A lone phenylalanine is the only aromatic residue in this site, a surface of helices, strands and loops on a RelE/ParE family toxin from the Bacteroidota/Chlorobiota group. The binder is a nanobody, numbered sequentially rather than by an antibody scheme. Every structure and effect here is predicted, and none is measured.

Target: MKVISSQKFEKDLNKFPKITIDRIITKIKDLETGKENLDIRKLKSGSDYRLRVGDYRIIFEYDKLENETVILLHTVIHRKDAYK

Starting nanobody: QVQLVESGGGSVQAGGSLRLSCAASGNTSSIYDMGWFRQGPGKEREGVASISLSLDITYYTDSVKGRFTISQDNAKNTIYLQMNSLKPEDTAMYFCAGADLVRFRSFLSGGASYWGRGTQVTVSS

Predicted complex (target, then binder):
């Protein structure tokens, strides 16, 4: 399933240390290839999902582009910033 | 600390093909994206094609879609640009570039951290 990034996702990802960026990129590859046992949950409102990567969460949605389902990356945040 | 070395430039008649190579050396583990830019006579440098090294996701400027293909050899830290159906408008100095930030689609809009010296491509009618 094809992955599409956003400018916000790029900006948020680049704030983290290199080791964290590399871990997140590895998990994005796993998401793209449909690897089993990914920690994915649908968020309560809207169409968003989150993929957990250690203390981080990748926020994304499934969308349609030219009759294909794609993964649209919205942001990546630290667990502490995900709860109110 | 990163060096990018292009090769494969030259002169060709319109309709012909060329394949550019760019070998990266030094601290290559710091590079997330690589790609090609070009600068024609009297023109500004423009993005041509890019590849996300880890995700193998490619992007192209509109004027080369369907004619150019970017690829990589992971084992050699090398990217390639296969240029087919070349036009005189493709005449330019072609630069290999790399980014130590994650750029994806935005790589072609700028933000490269490393640049090669360039290789000349000349397409005659």
């Amino acid at each position: 399933m094809k992955v599409i990034s956003s400018q916000k996702f790029e900006k948020d990802l680049n704030k983290f240390p290199k080791i964290t960026i590399d871990r997140i990129i590895t998990k994005i590859k796993d998401l793209e290839t449909g690897k089993e046992n990914l920690d994915i949950r649908k968020l309560k409102s809207g169409s968003d999902y989150r993929l957990r990567v250690g203390d981080y969460r990748i926020i994304f949605e499934y969308d349609k582009l030219e009759n294909e389902t794609v993964i649209l990356l919205h942001t990546v945040i630290h667990r502490k910033d995900a709860y109110k | 600390q990163v060096q990018l070395v292009e090769s494969g430039g030259g002169s060709v008649q319109a309709g012909g093909s060329l394949r550019l190579s760019c070998a990266a050396s030094g601290n290559t583990s710091s590079i997330y994206d690589m790609g090609w830019f070009r600068q024609g006579p009297g023109k500004e440098r423009e993005g041509v094609a890019s590849i996300s090294l880890s995700l193998d996701i490619t992007y192209y400027t509109d004027s080369v879609k369907g004619r150019f293909t970017i690829s990589q050899d992971n084992a050699k830290n090398t990217i390639y640009l296969q240029m087919n159906s070349l036009k005189p408008e493709d005449t330019a100095m072609y630069f290999c570039a790399g980014a130590d930030l994650v750029r994806f689609r935005s790589f072609l809009s700028g933000g490269a951290s490393y640049w090669g010296r360039g290789t000349q491509v000349t397409v005659s009618s």

At the start, the nanobody's CDR1 meets target K18 and D22, CDR2 rests on target I25, I28 and K29, and CDR3 covers the phenylalanine, target F9, and its neighbours. Each design changes the running best, initially this nanobody, and is compared with it.

## Design 1

What does A112P, in CDR3, do?

Prediction: Affinity is expected to stay about the same. Proline restricts the backbone, but neither residue makes steady contact with the target. The change is not kept.

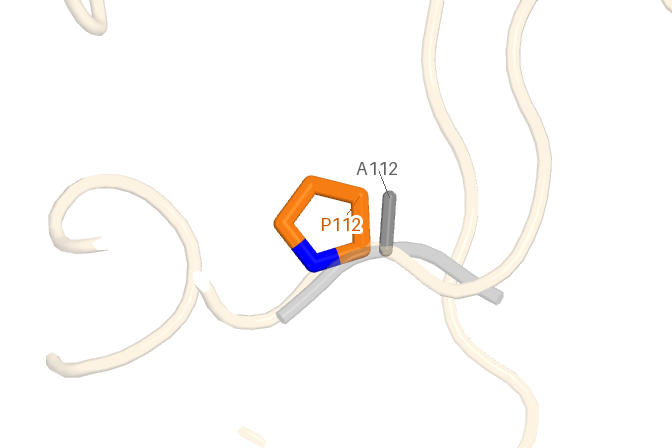
A112P has no target residue near enough to draw; close-ups show old side chains in gray, new ones in orange and target residues in blue. Here and below, any dashes link polar atoms that lie close in one sampled model; a bond that most other predictions lack is treated as absent in the text.

## Design 2

How does L55D, in CDR2, fare?

Prediction: This design is far less likely to bind, by the model. Leucine packs against target I25, I28 and K29, whereas aspartate yields no reliable pose. A short, charged group probably suits this greasy patch poorly, despite the nearby lysine.

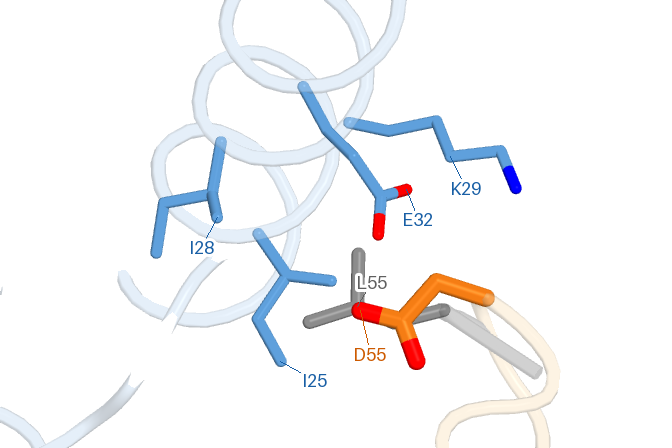
L55D, laid onto the earlier pose, beside target I25, I28 and K29.

## Design 3

What follows from S30G/L55I/F104L, one change in each CDR?

Prediction: Little difference in affinity is expected. Glycine gives up a faint contact with target K18. Binder I55 keeps target I25 and K29, adding a backbone hydrogen bond to the latter, but loses I28. Binder L104 keeps target S5 but loses F9 and E10.

Elsewhere, binder I57, V102 and R105 gain packing, while Y32 loses its hydrogen bond to target D22. Gains and losses may cancel, and the starting nanobody remains the running best.

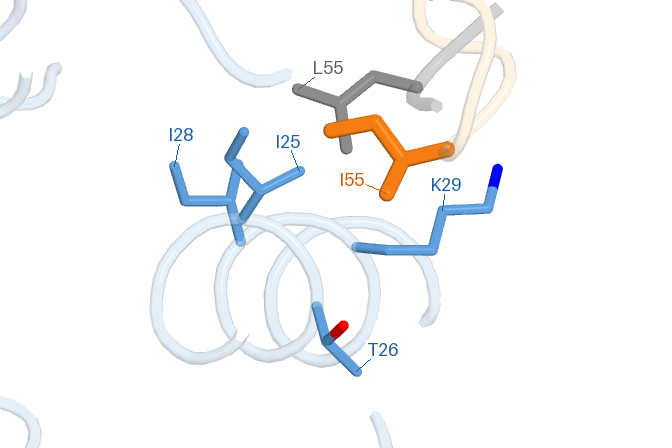
L55I beside target I25, I28 and K29.

## Design 4

What happens to CDR3 with V102L/R103D/S106I?

Prediction: The set is expected to reduce affinity. Binder V102 packs on target L13, while R103 grazes target E10 and S106 hydrogen-bonds to it. The variant has no dependable pose. Placing an acid near that glutamate and removing a hydroxyl could both hurt, but neither is tested alone.

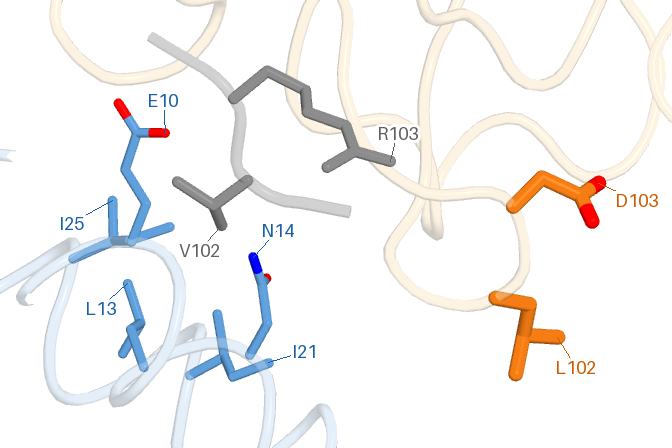
V102L/R103D, laid onto the earlier pose, near target E10, L13 and N14.

## Design 5

Where does L55E/I57R/F104Y lead?

Prediction: Binding is much less likely, by the model, and the pose is uncertain. Binder I57 only brushes target V3 and E32, while F104 packs on target S5, F9 and E10. Glutamate at 55 may repeat aspartate's mismatch, though the arginine and tyrosine could contribute.

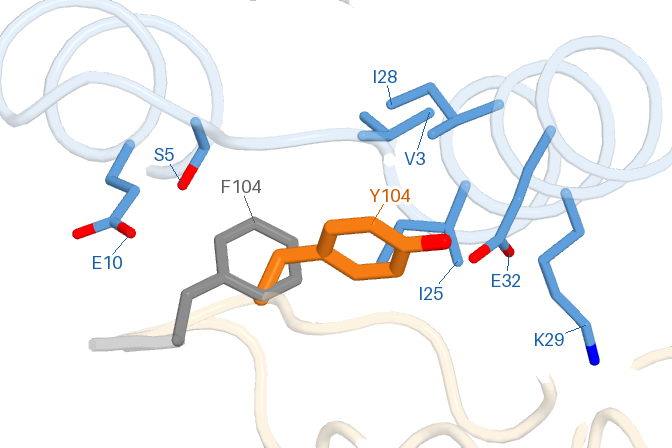
F104Y, with target V3, S5, E10 and I25 among the residues drawn.

## Design 6

What comes of S54W/I57N/L101Y, across CDR2 and CDR3?

Prediction: Together they are expected to enhance affinity. Serine at 54 scarcely reaches target I25 and K29, but the broad tryptophan ring packs on target D22 and I25. Binder N57 packs on target K2 and hydrogen-bonds to E32, which isoleucine's side chain cannot do. Binder Y101 touches target N14 more lightly than leucine does.

Binder L55 also gains target V3, T58 makes a backbone hydrogen bond to target K2, and K65 forms a salt bridge with target E66. Broader CDR2 contact is a plausible cause, though no change is isolated. This becomes the running best.

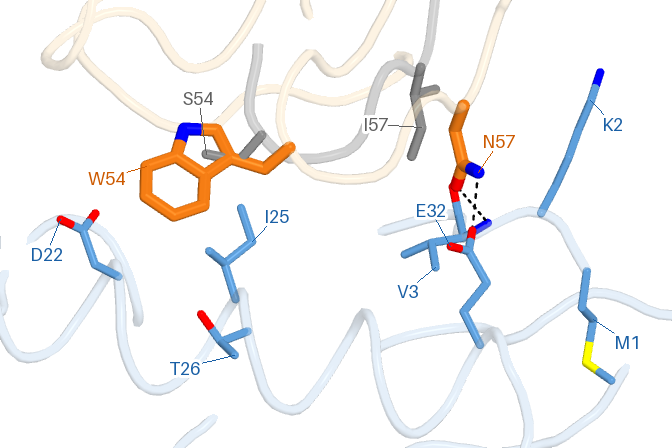
S54W/I57N near target K2, D22, I25 and E32.

## Design 7

What is the effect of Y32N, in CDR1?

Prediction: A large drop in affinity is expected. Tyrosine hydrogen-bonds to target K18 and D22 while packing on I21 and I25. Asparagine gives no trustworthy pose, probably because it lacks both the reach and the ring.

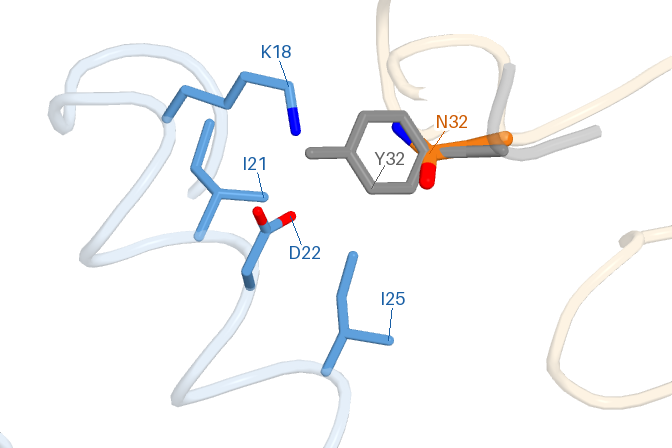
Y32N beside target K18, I21, D22 and I25.

## Design 8

How does the site respond to L55F?

Prediction: By the model, the design is far less likely to bind. Leucine now packs on target V3, I28 and K29, and phenylalanine leaves the pose unresolved. Both are hydrophobic, so the ring's size or shape may be the obstacle.

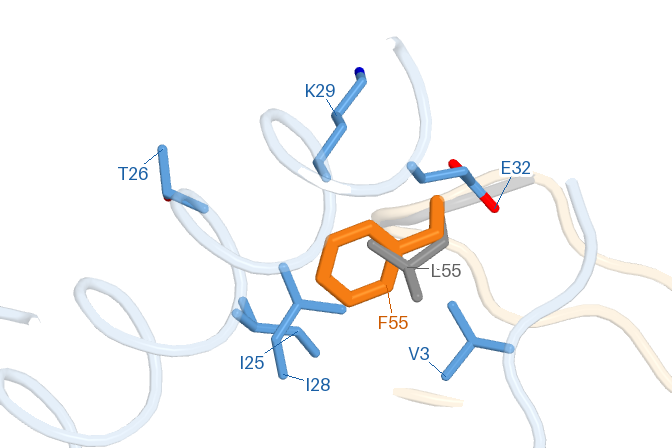
L55F, laid onto the earlier pose, near target V3, I28 and K29.

## Design 9

What about W54F/V102L/F104L?

Prediction: These changes are expected to reduce affinity sharply, and no convincing pose emerges. Smaller side chains replace binder W54, on target D22 and I25, and F104, on target S5 and F9. A larger one replaces V102, on target L13 and I25. All stay hydrophobic, suggesting a problem of fit, but the cause cannot be singled out.

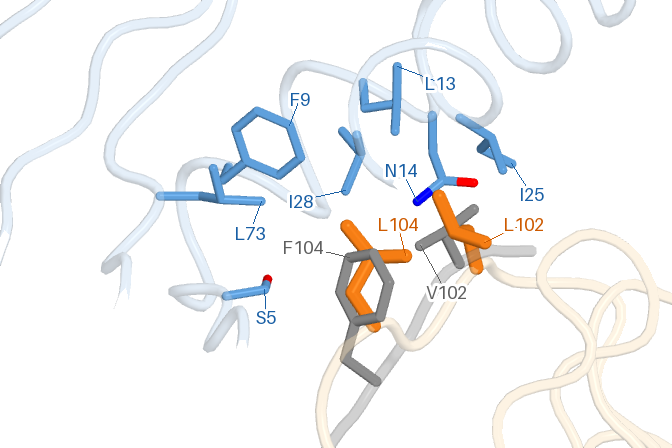
V102L/F104L near target S5, F9, L13 and I25.

## Design 10

What does L55V bring?

Prediction: Much weaker affinity is expected, with no settled pose. Valine may be too short to span target V3, I28 and K29 as leucine does. Branching near the backbone seems a poorer explanation, since isoleucine is tolerated in design 3, albeit alongside other changes.

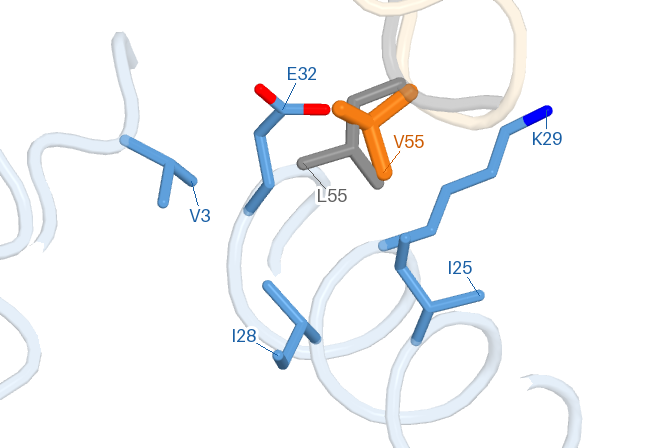
L55V, laid onto the earlier pose, near target V3, I28 and K29.

## Design 11

How does Y59H, in CDR2, compare?

Prediction: It is less likely to bind, by the model. Tyrosine hydrogen-bonds to the backbone of target V3. With histidine the pose is doubtful, perhaps because the shorter side chain cannot reach that partner.

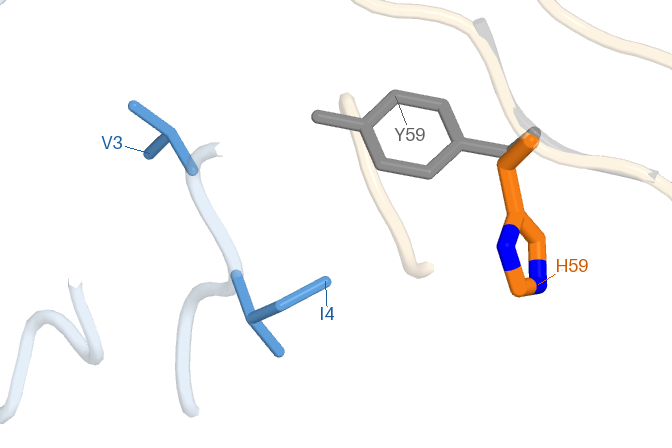
Y59H, laid onto the earlier pose, beside target V3 and I4.

## Design 12

What results from I31L, in CDR1?

Prediction: The change is expected to enhance affinity. Neither residue steadily touches the target, and binder K65 loses its salt bridge with target E66, so the contacts do not explain the gain. This is the new running best.

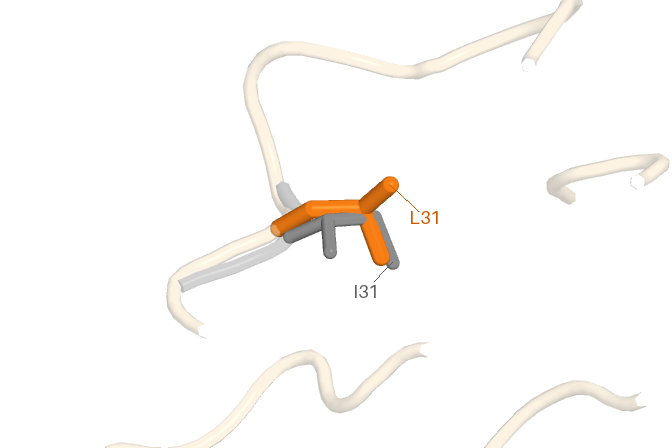
I31L, with no target residue close enough to draw.

## Design 13

Where does L55Y leave the design?

Prediction: It is far less likely to bind, by the model. Leucine's packing on target V3, I28 and K29 gives way to an uncertain pose. As with phenylalanine, the ring probably fits poorly.

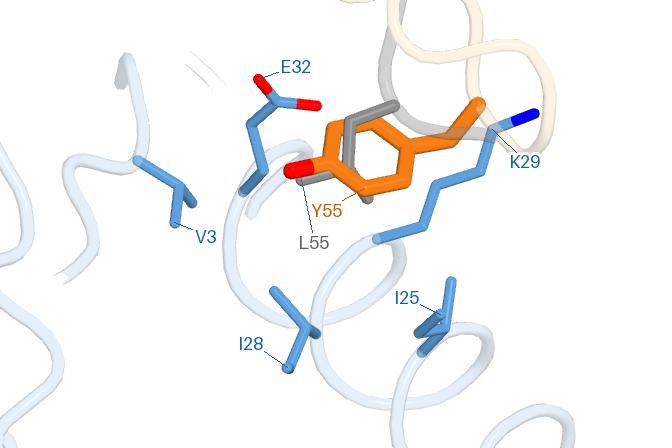
L55Y near target V3, I28 and K29.

## Design 14

What does T58E do in CDR2?

Prediction: Enhanced affinity is expected. Both residues make the same backbone hydrogen bond to target K2, while binder F104 trades target F9 for L73. The glutamate shows no salt bridge, and the reason for the gain is unclear. The change joins the running best.

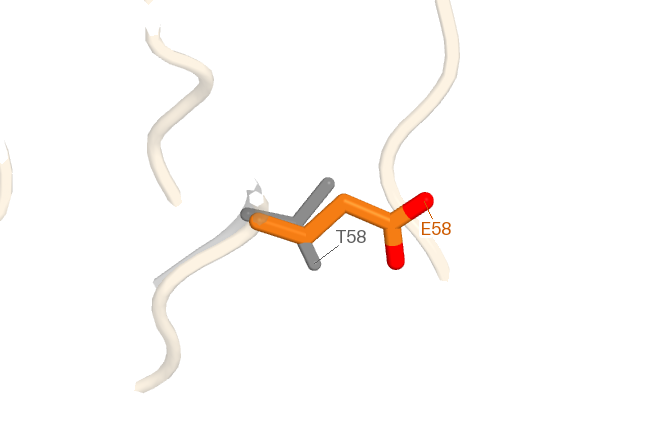
T58E, with no target residue near enough to show.

## Design 15

What follows from W54R/E58T/V102P?

Prediction: The combination is expected to reduce affinity greatly. Binder R54 keeps target I25 and forms a salt bridge with D22, and T58 retains the backbone bond to target K2. Binder P102 packs on target L13, N14, I21 and I25, but valine's backbone hydrogen bond to N14 is gone; proline has no amide hydrogen to donate.

Binder Y32 and F104 gain packing, yet S29 and Y32 lose their hydrogen bonds to target K18, and L55 loses target V3. These losses, with the reversal of T58E, may outweigh the new contacts.

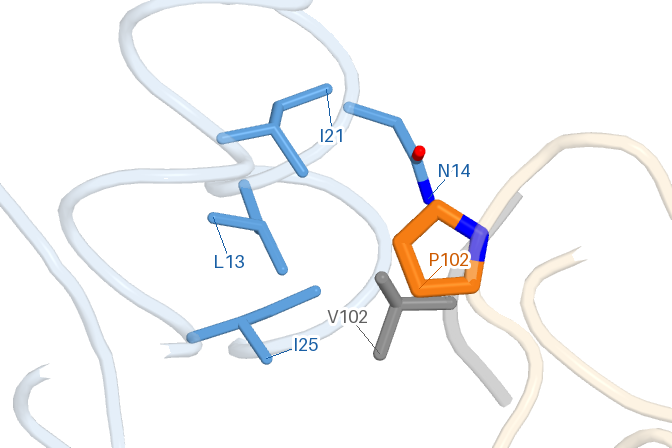
V102P beside target L13, N14, I21 and I25.

## Design 16

How does S29G/N57I/V102Q, touching each CDR, fare?

Prediction: The model makes binding far less likely and finds no reliable pose. Glycine may loosen the backbone that bonds to target K18. Isoleucine lacks the amide with which binder N57 can bond to target E32, and glutamine puts a polar group against target L13. Any of these could contribute.

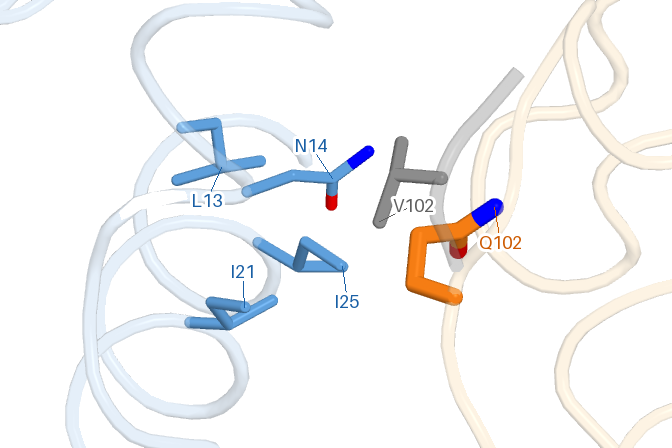
V102Q beside target L13, N14, I21 and I25.

## What the target wants

The overall best is design 14, carrying I31L/S54W/I57N/T58E/L101Y. It has a confidently modelled interface and is far more likely to bind than the starting nanobody, by the model.

Final nanobody: QVQLVESGGGSVQAGGSLRLSCAASGNTSSLYDMGWFRQGPGKEREGVASISLWLDNEYYTDSVKGRFTISQDNAKNTIYLQMNSLKPEDTAMYFCAGADYVRFRSFLSGGASYWGRGTQVTVSS

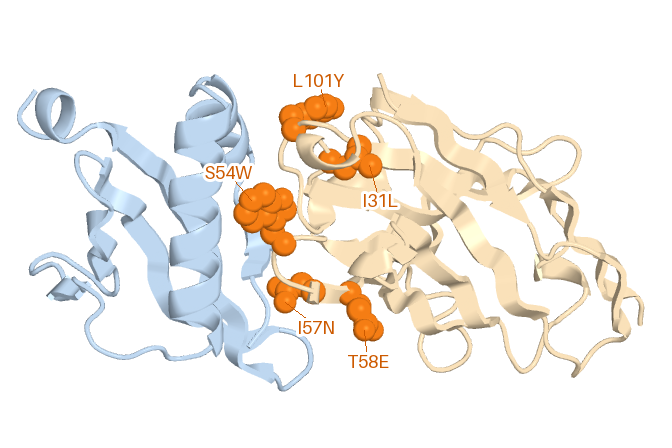
The final complex, target pale blue and binder pale orange, with side chains that differ from the start as orange spheres.

The predictions favor a medium-sized aliphatic side chain at binder position 55, ideally leucine, against target V3, I28 and K29. They also favor tyrosine at binder 32, for target K18, I21 and D22, and at 59, for the backbone of target V3. Binder L31 and E58 are preferred for reasons the contacts leave open.

Support for other positions comes only from grouped changes. It points to binder W54 on target D22 and I25, a polar N57 facing target E32, and a compact V102 on target L13 with its backbone bonded to N14. In the final model, binder F104 covers target V3, S5, I25 and L73, while R103 and S106 offer a positive charge and a hydroxyl to target E10.

The predictions argue against acids, aromatic rings or valine at binder 55, and against shortening the tyrosines at 32 and 59. More tentatively, they discourage replacing V102 or giving up the hydrogen bonds to target K18.